Editing a minibinder against an FAD-binding FR-type domain-containing protein

The target is an FAD-binding FR-type domain-containing protein from Acidobacteriota.

Target sequence, possibly one domain of the protein: MSDWVHIQADSAEQLMQLHHFSIVKQTAGGNVTFAITVKEFAVPPPGQRVRFYAEADKAVNQKTASVVPCGWGTSIFSALGDCVRLIRQFPYEGEERTGS

Starting binder sequence: MDYYVEVFPKKRAKGRWQILVLLFDKDDNKLISAVINVKEKKAKKYIKKARKLASGLVSDFKDGSGGVIPFDVTLEEAKKIFN

Predicted complex (target, then binder):
């Protein structure tokens, strides 16, 4: 389990580890790189059971109904997977300078 | 077998809200994940609808009559589900 949970003094503190991922999506206008941060909370935030939250640095579906890819889960992979799935499901319709 | 649902409303830029609706089984396997994006004036209504949907999904799964909402539900599809 999270051995570092003992460092958090109380529930008013939100100690977390950050896990960083990057994924490239090919688009008609070139490649877009999404940086994804997964927050692993030592203790689940109040009022919920999940403690992993993934969020991308860019939105998708911007011309229809903008969505920031994200996900909550019980593991890094569960949260990351939801975030990546949203990246892949919706078109990237924002401005981009260079595809990579 | 018990299921549980968590609803995560989050205010985004420009007065928009994202609402995640997650359904888990007793072993914490994520069975359904849906995202809803609405403008702020509709956020309270859709947060309430999302929580009612969550309750309905749990009941339907217990009775064996439940459907599966795809993880990749679009905003338009979510509107149809929550109307």

All structures and effects on binding described here are computed rather than measured.

The first candidate carries Val35Leu, in the binder's third strand, and predicted affinity increases. Leucine rests against the target's Val67 and Leu86 just as valine does, and its extra carbon may fill this hydrophobic space better. Nearby, binder Asn37 gains a hydrogen bond to the backbone of target Ala65. This candidate becomes the parent sequence, the design on which edits are made and against which they are judged.

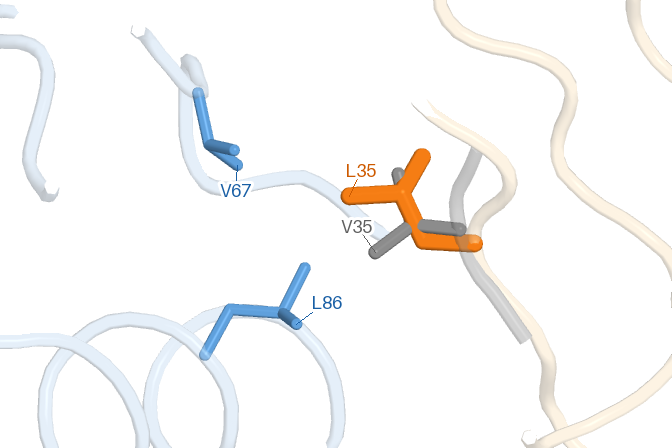
Val35Leu, with the old side chain in gray, the new one in orange, and target Val67 and Leu86 in blue. In every panel, a dashed line is a polar contact in that particular model; the text counts only contacts that most of the models share.

Tyr4Arg/Arg12Ile changes two positions in the first strand and is expected to give a much weaker binder. Tyr4 lies against target Arg49, so arginine there brings positive charges together. Arg12 forms a salt bridge with target Glu55, hydrogen-bonds to target Tyr53 and leans on target Val68, whereas isoleucine only grazes the target's Ser66 and Val68. Either edit could account for the loss, and neither is kept.

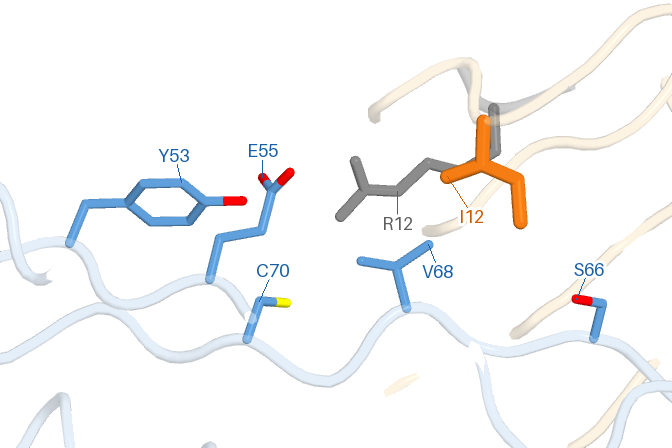
Arg12Ile beside target Tyr53, Glu55, Ser66, Val68 and Cys70.

With Gln18Met/Phe61Tyr, in the second strand and a loop, predicted affinity decreases sharply. The candidate cannot be placed reliably on the target, so its contacts are unknown. In the parent sequence, Gln18 lies along the target's Val67 and Val68 and hydrogen-bonds to the latter's backbone, while Phe61 makes no consistent contact. Losing the glutamine amide is a plausible cause, though the edits are not tested separately.

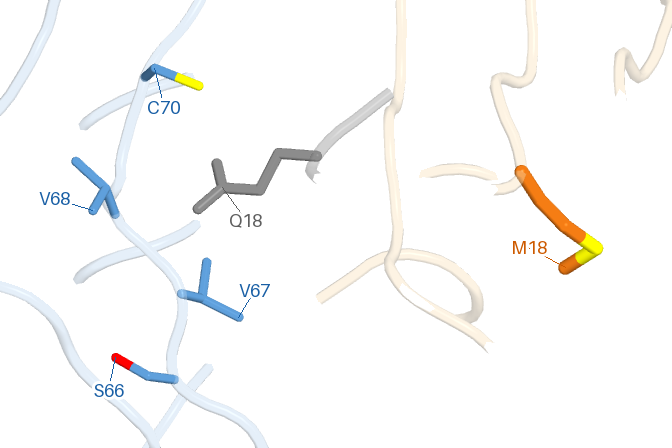
Gln18Met overlaid on the parent pose, with target Ser66, Val67, Val68 and Cys70.

The loop edit Lys30His is computed to be strongly unfavorable. Lys30 hydrogen-bonds to the backbones of target Trp72 and Ser78 and to that serine's side chain, and forms a salt bridge with target Asp82. Histidine retains only the bond to the serine side chain. Shorter and mostly uncharged, it probably lacks both the reach and the charge this site favors.

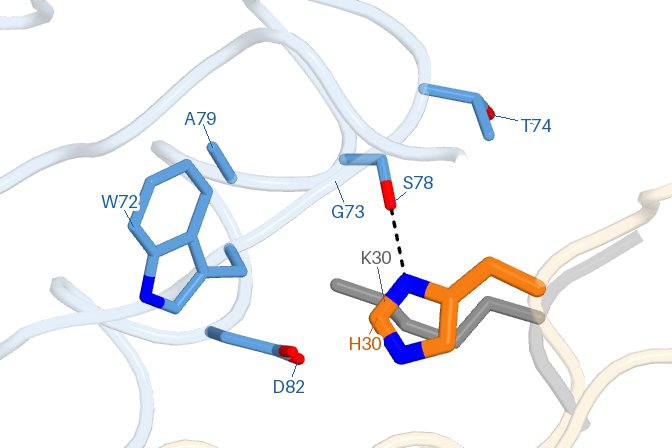
Lys30His among target Trp72, Gly73, Thr74, Ser78, Ala79 and Asp82.

Ser33Asp, in the third strand, brings a large decrease in predicted affinity. Serine hydrogen-bonds to target Asp82, whereas aspartate puts a negative charge beside it. A salt bridge forms with target Arg85, but binder Lys30 loses its bond to the backbone of target Ser78. The repulsion and the disturbed lysine appear to outweigh the new charge pair.

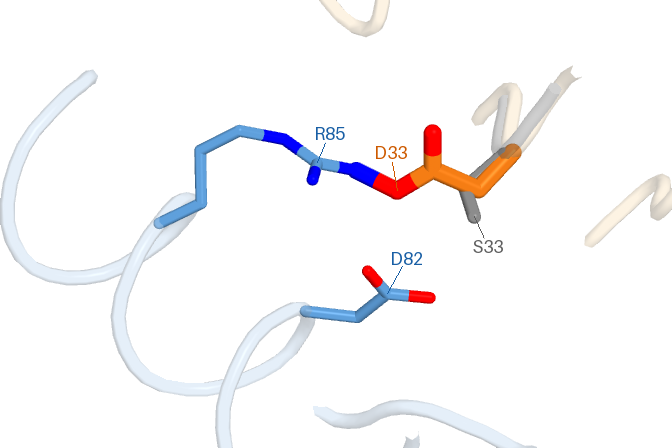
Ser33Asp next to target Asp82 and Arg85.

The candidate with Lys30Asn in the loop is expected to be a far weaker binder. No dependable bound arrangement emerges for it. Asparagine can form hydrogen bonds, but it is short and cannot make a salt bridge with target Asp82. Together with the histidine result, this suggests that polarity alone is not enough here.

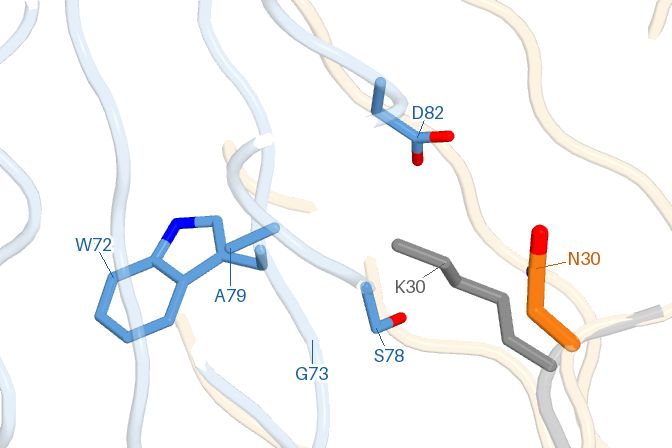
Lys30Asn overlaid on the parent pose, with target Trp72, Ser78 and Asp82.

Gly67Gln, in the fourth strand, leaves predicted affinity essentially unchanged. Neither residue engages the target consistently, which may be why the added side chain is tolerated. Binder Phe24 picks up contact with target Thr74, and binder Lys30 settles against target Ser78, without evident benefit. The parent sequence still carries only Val35Leu.

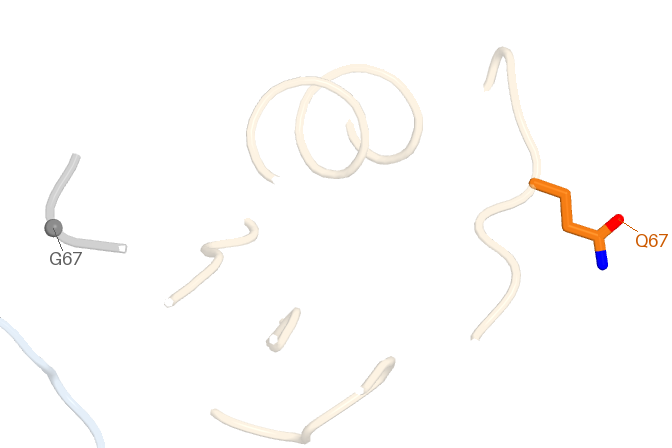
Gly67Gln with the parent binder overlaid on the new pose, and no target residue near enough to draw.

Predicted affinity decreases steeply with Phe8Thr, in the first strand. The phenylalanine ring sits against the target's Gln48, Val50 and Trp72, while threonine only brushes that glutamine and tryptophan. A small, partly polar side chain seems unable to cover this broad patch.

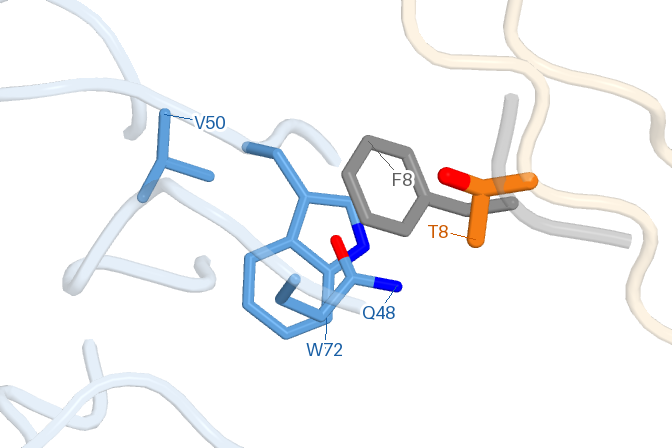
Phe8Thr facing target Gln48, Val50 and Trp72.

Glu6Ile/Asp28Tyr, in the first strand and a loop, is computed to be highly unfavorable. The modelled complex is too uncertain to read contacts from. In the parent sequence, Glu6 lies against the target's Gln48 and Arg49 and hydrogen-bonds to that arginine's backbone, and Asp28 touches target Thr74. The isoleucine side chain cannot make that bond, and tyrosine may crowd the loop, so either could contribute.

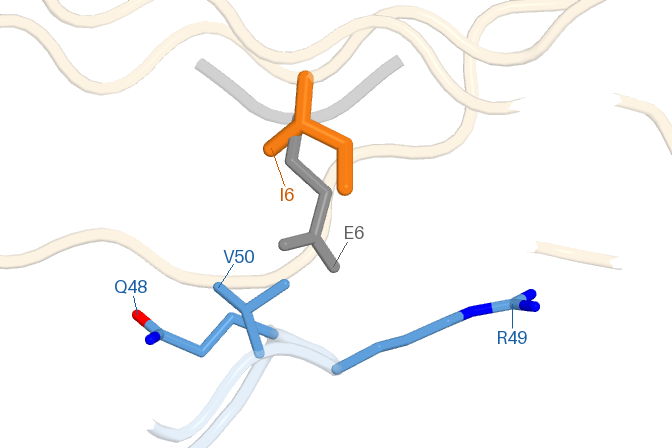
Glu6Ile overlaid on the parent pose, with target Gln48, Arg49 and Val50.

The second-strand pair Gln18Ile/Phe24His is expected to make a much weaker binder. Its position on the target is unresolved. Isoleucine removes the amide that bonds to the backbone of target Val68, and histidine puts a more polar ring where Phe24 meets target Val50. Both candidates lacking Gln18 fare badly, which hints that it matters, but each carries another edit.

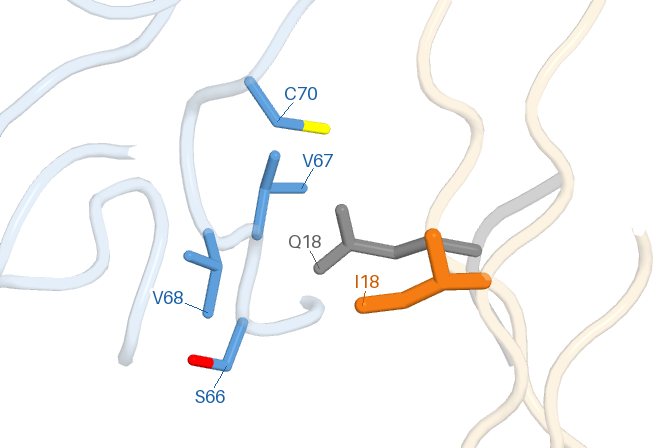
Gln18Ile overlaid on the parent pose, with target Ser66, Val67, Val68 and Cys70.

For Glu6Met/Asn37Ser, in the first and third strands, predicted affinity decreases. Methionine contacts the target's Gln48 and Val50 but gives up the bond to the backbone of target Arg49. Serine keeps the asparagine's bond to the backbone of target Ser66 and loses the one to target Ala65. Binder Phe8 also loses contact with target Val50. This candidate alone cannot show which loss matters.

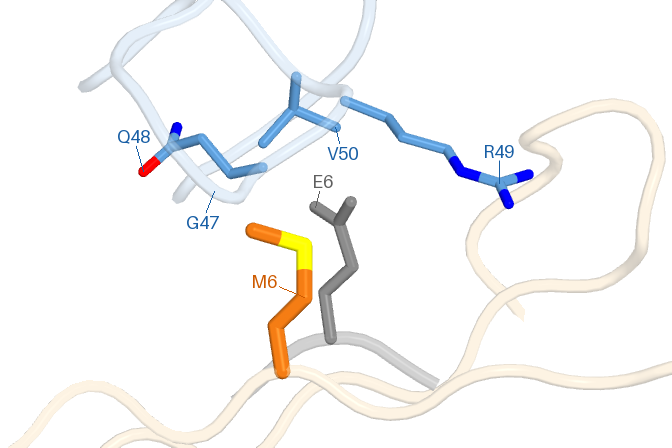
Glu6Met beside target Gly47, Gln48, Arg49 and Val50.

Arg16Leu, in the second strand, is computed to be unfavorable. Arginine rests against target Ala65, while leucine only skims target Ser66. No salt bridge is lost, so the longer reach of arginine may be what counts. The parent sequence stays as it is.

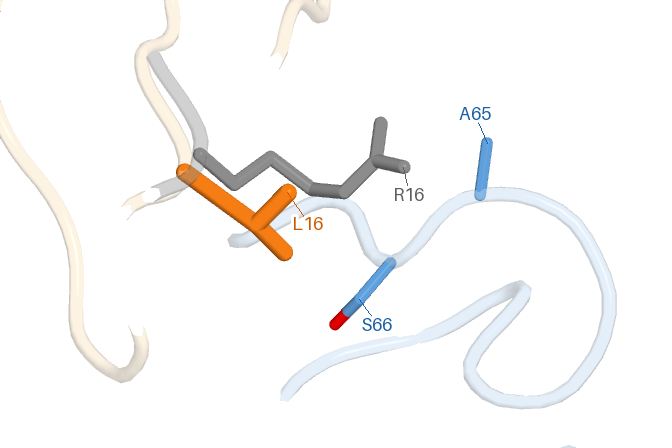
Arg16Leu near target Ala65 and Ser66.

Leu57Glu/Pro70Ala, in a loop and the fourth strand, is expected to give a stronger binder. Neither old residue has a consistent target contact, nor does Glu57, and Ala70 merely grazes target Gly47. The new contacts arise elsewhere: the binder's own Val68 meets the target's Gly47 and Gln48, and binder Asp72 forms a salt bridge with target Arg49. Proline fits poorly in most strands, so removing it may let this strand settle against the target, but neither edit is tested alone. Both join the parent sequence.

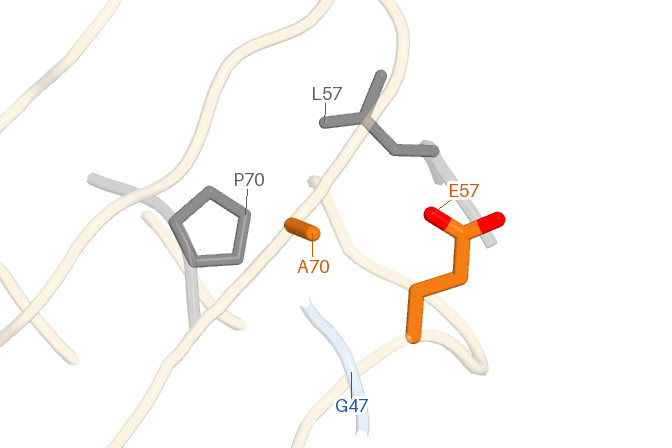
Leu57Glu/Pro70Ala with target Gly47, the parent binder overlaid on the new pose.

Asp72Glu, in the fourth strand, is computed to be about neutral. The longer glutamate loses the salt bridge to target Arg49 and finds no lasting replacement. That bridge therefore seems to contribute little, and is unlikely to explain the previous gain by itself. Asp72 is retained.

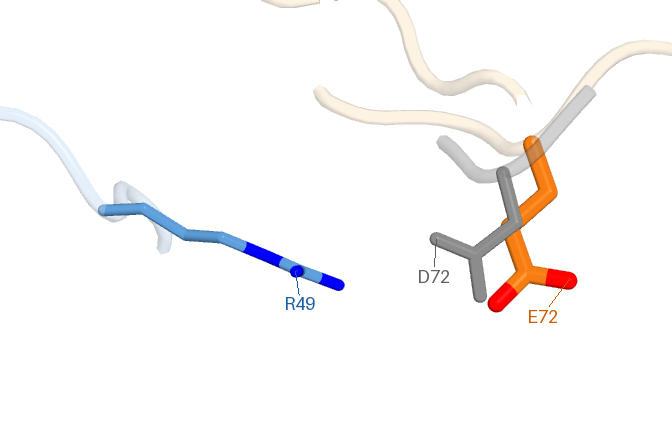
Asp72Glu near target Arg49.

With Phe8Val, in the first strand, predicted affinity decreases greatly. Valine still touches target Trp72 but loses the target's Gln48 and Val50. Binder Glu6 gains a hydrogen bond to target Gln48 but no longer lies against target Arg49, and binder Leu20 parts from target Gly71. Since valine is nonpolar and fares like threonine, the size and flat shape of the ring probably matter beyond hydrophobicity alone.

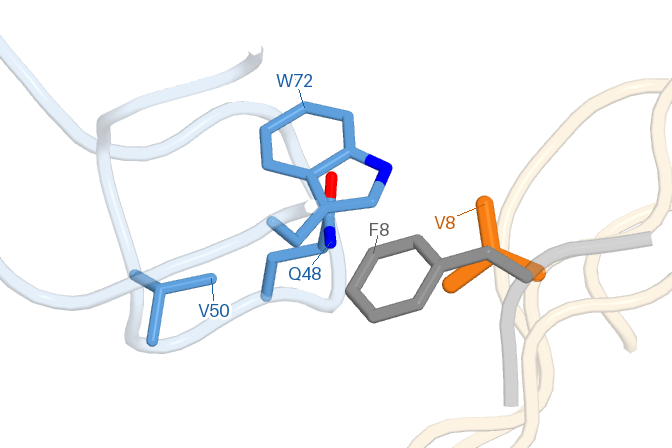
Phe8Val facing target Gln48, Val50 and Trp72.

The loop edits Lys30His/Ser59Ile are computed to be very unfavorable. The prediction gives no trustworthy placement. Histidine at position 30 is already costly on its own and may suffice to explain this. In the parent sequence Ser59 hydrogen-bonds to the backbone of target Pro46, which an isoleucine side chain cannot do, but its share of the loss is unknown.

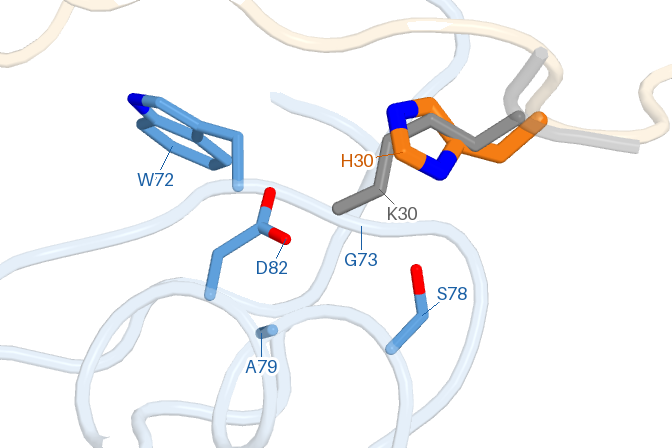
Lys30His overlaid on the parent pose, with target Trp72, Ser78 and Asp82.

Asn37Ser alone, in the third strand, makes little difference to predicted affinity. Serine again keeps the bond to the backbone of target Ser66 and drops the one to target Ala65. Binder Leu20 trades target Cys70 for target Trp72, and binder Leu35 loses touch with target Leu86. This points to Glu6Met as the costly half of the earlier pair, although the parent sequence has changed since then. Asn37 stays.

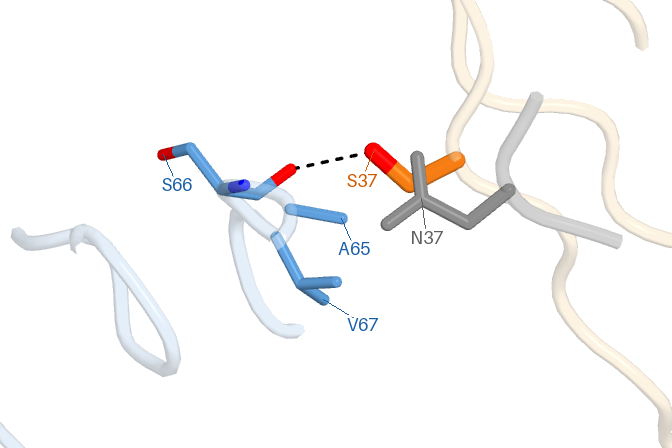
Asn37Ser beside target Ala65, Ser66 and Val67.

The candidate with the loop edits Asp28Lys/Lys30Arg is expected to be a much weaker binder. How it would sit on the target is uncertain. In the parent sequence Asp28 has only a glancing contact with target Thr74, while Lys30 holds the target's Trp72, Ser78 and Asp82. Arginine keeps the charge, but its broad head may not fit there, and lysine at position 28 may repel target Arg49. The effects cannot be separated, and neither edit is kept.

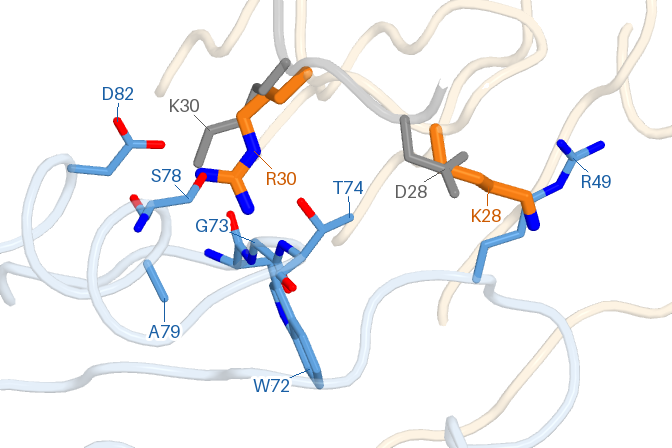
Asp28Lys/Lys30Arg overlaid on the parent pose, with target Arg49, Trp72, Thr74, Ser78 and Asp82.

The best design overall carries Val35Leu/Leu57Glu/Pro70Ala. It is expected to be a far stronger binder than the starting design, and its interface is predicted with confidence.

Final binder sequence: MDYYVEVFPKKRAKGRWQILVLLFDKDDNKLISALINVKEKKAKKYIKKARKLASGEVSDFKDGSGGVIAFDVTLEEAKKIFN

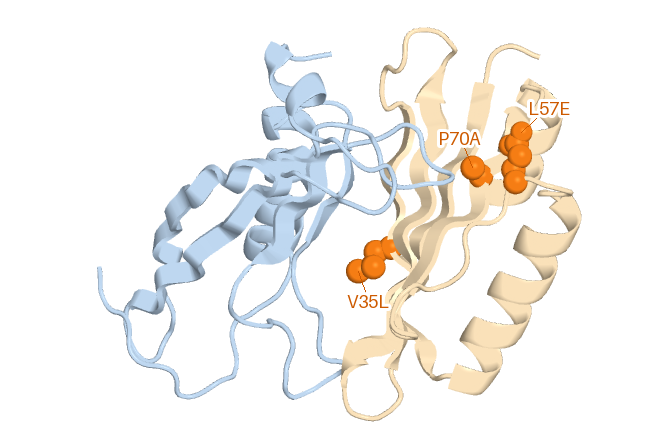
The whole final complex, with the target in pale blue, the binder in pale orange and the side chains that differ from the start as orange spheres.

The predictions most clearly favor a large aromatic ring at binder position 8, covering the target's Gln48, Val50 and Trp72, and lysine at position 30, reaching the target's Trp72, Ser78 and Asp82. They prefer neutral serine to aspartate at position 33, leucine to valine at position 35 against the target's Val67 and Leu86, and the long arginine to leucine at position 16. Less directly, through paired edits, they support side chains that hydrogen-bond to the target's backbone, as binder Glu6 and Gln18 do, and a positive charge at position 12 facing target Glu55. They also favor binder Glu57 and Ala70 together, although these hardly contact the target.

Binder positions 37, 67 and 72 tolerate the edits tried. The changes to avoid, according to the predictions, are shrinking binder Phe8, replacing binder Lys30, and placing like charges together, whether a negative one beside target Asp82 or, less certainly, a positive one beside target Arg49.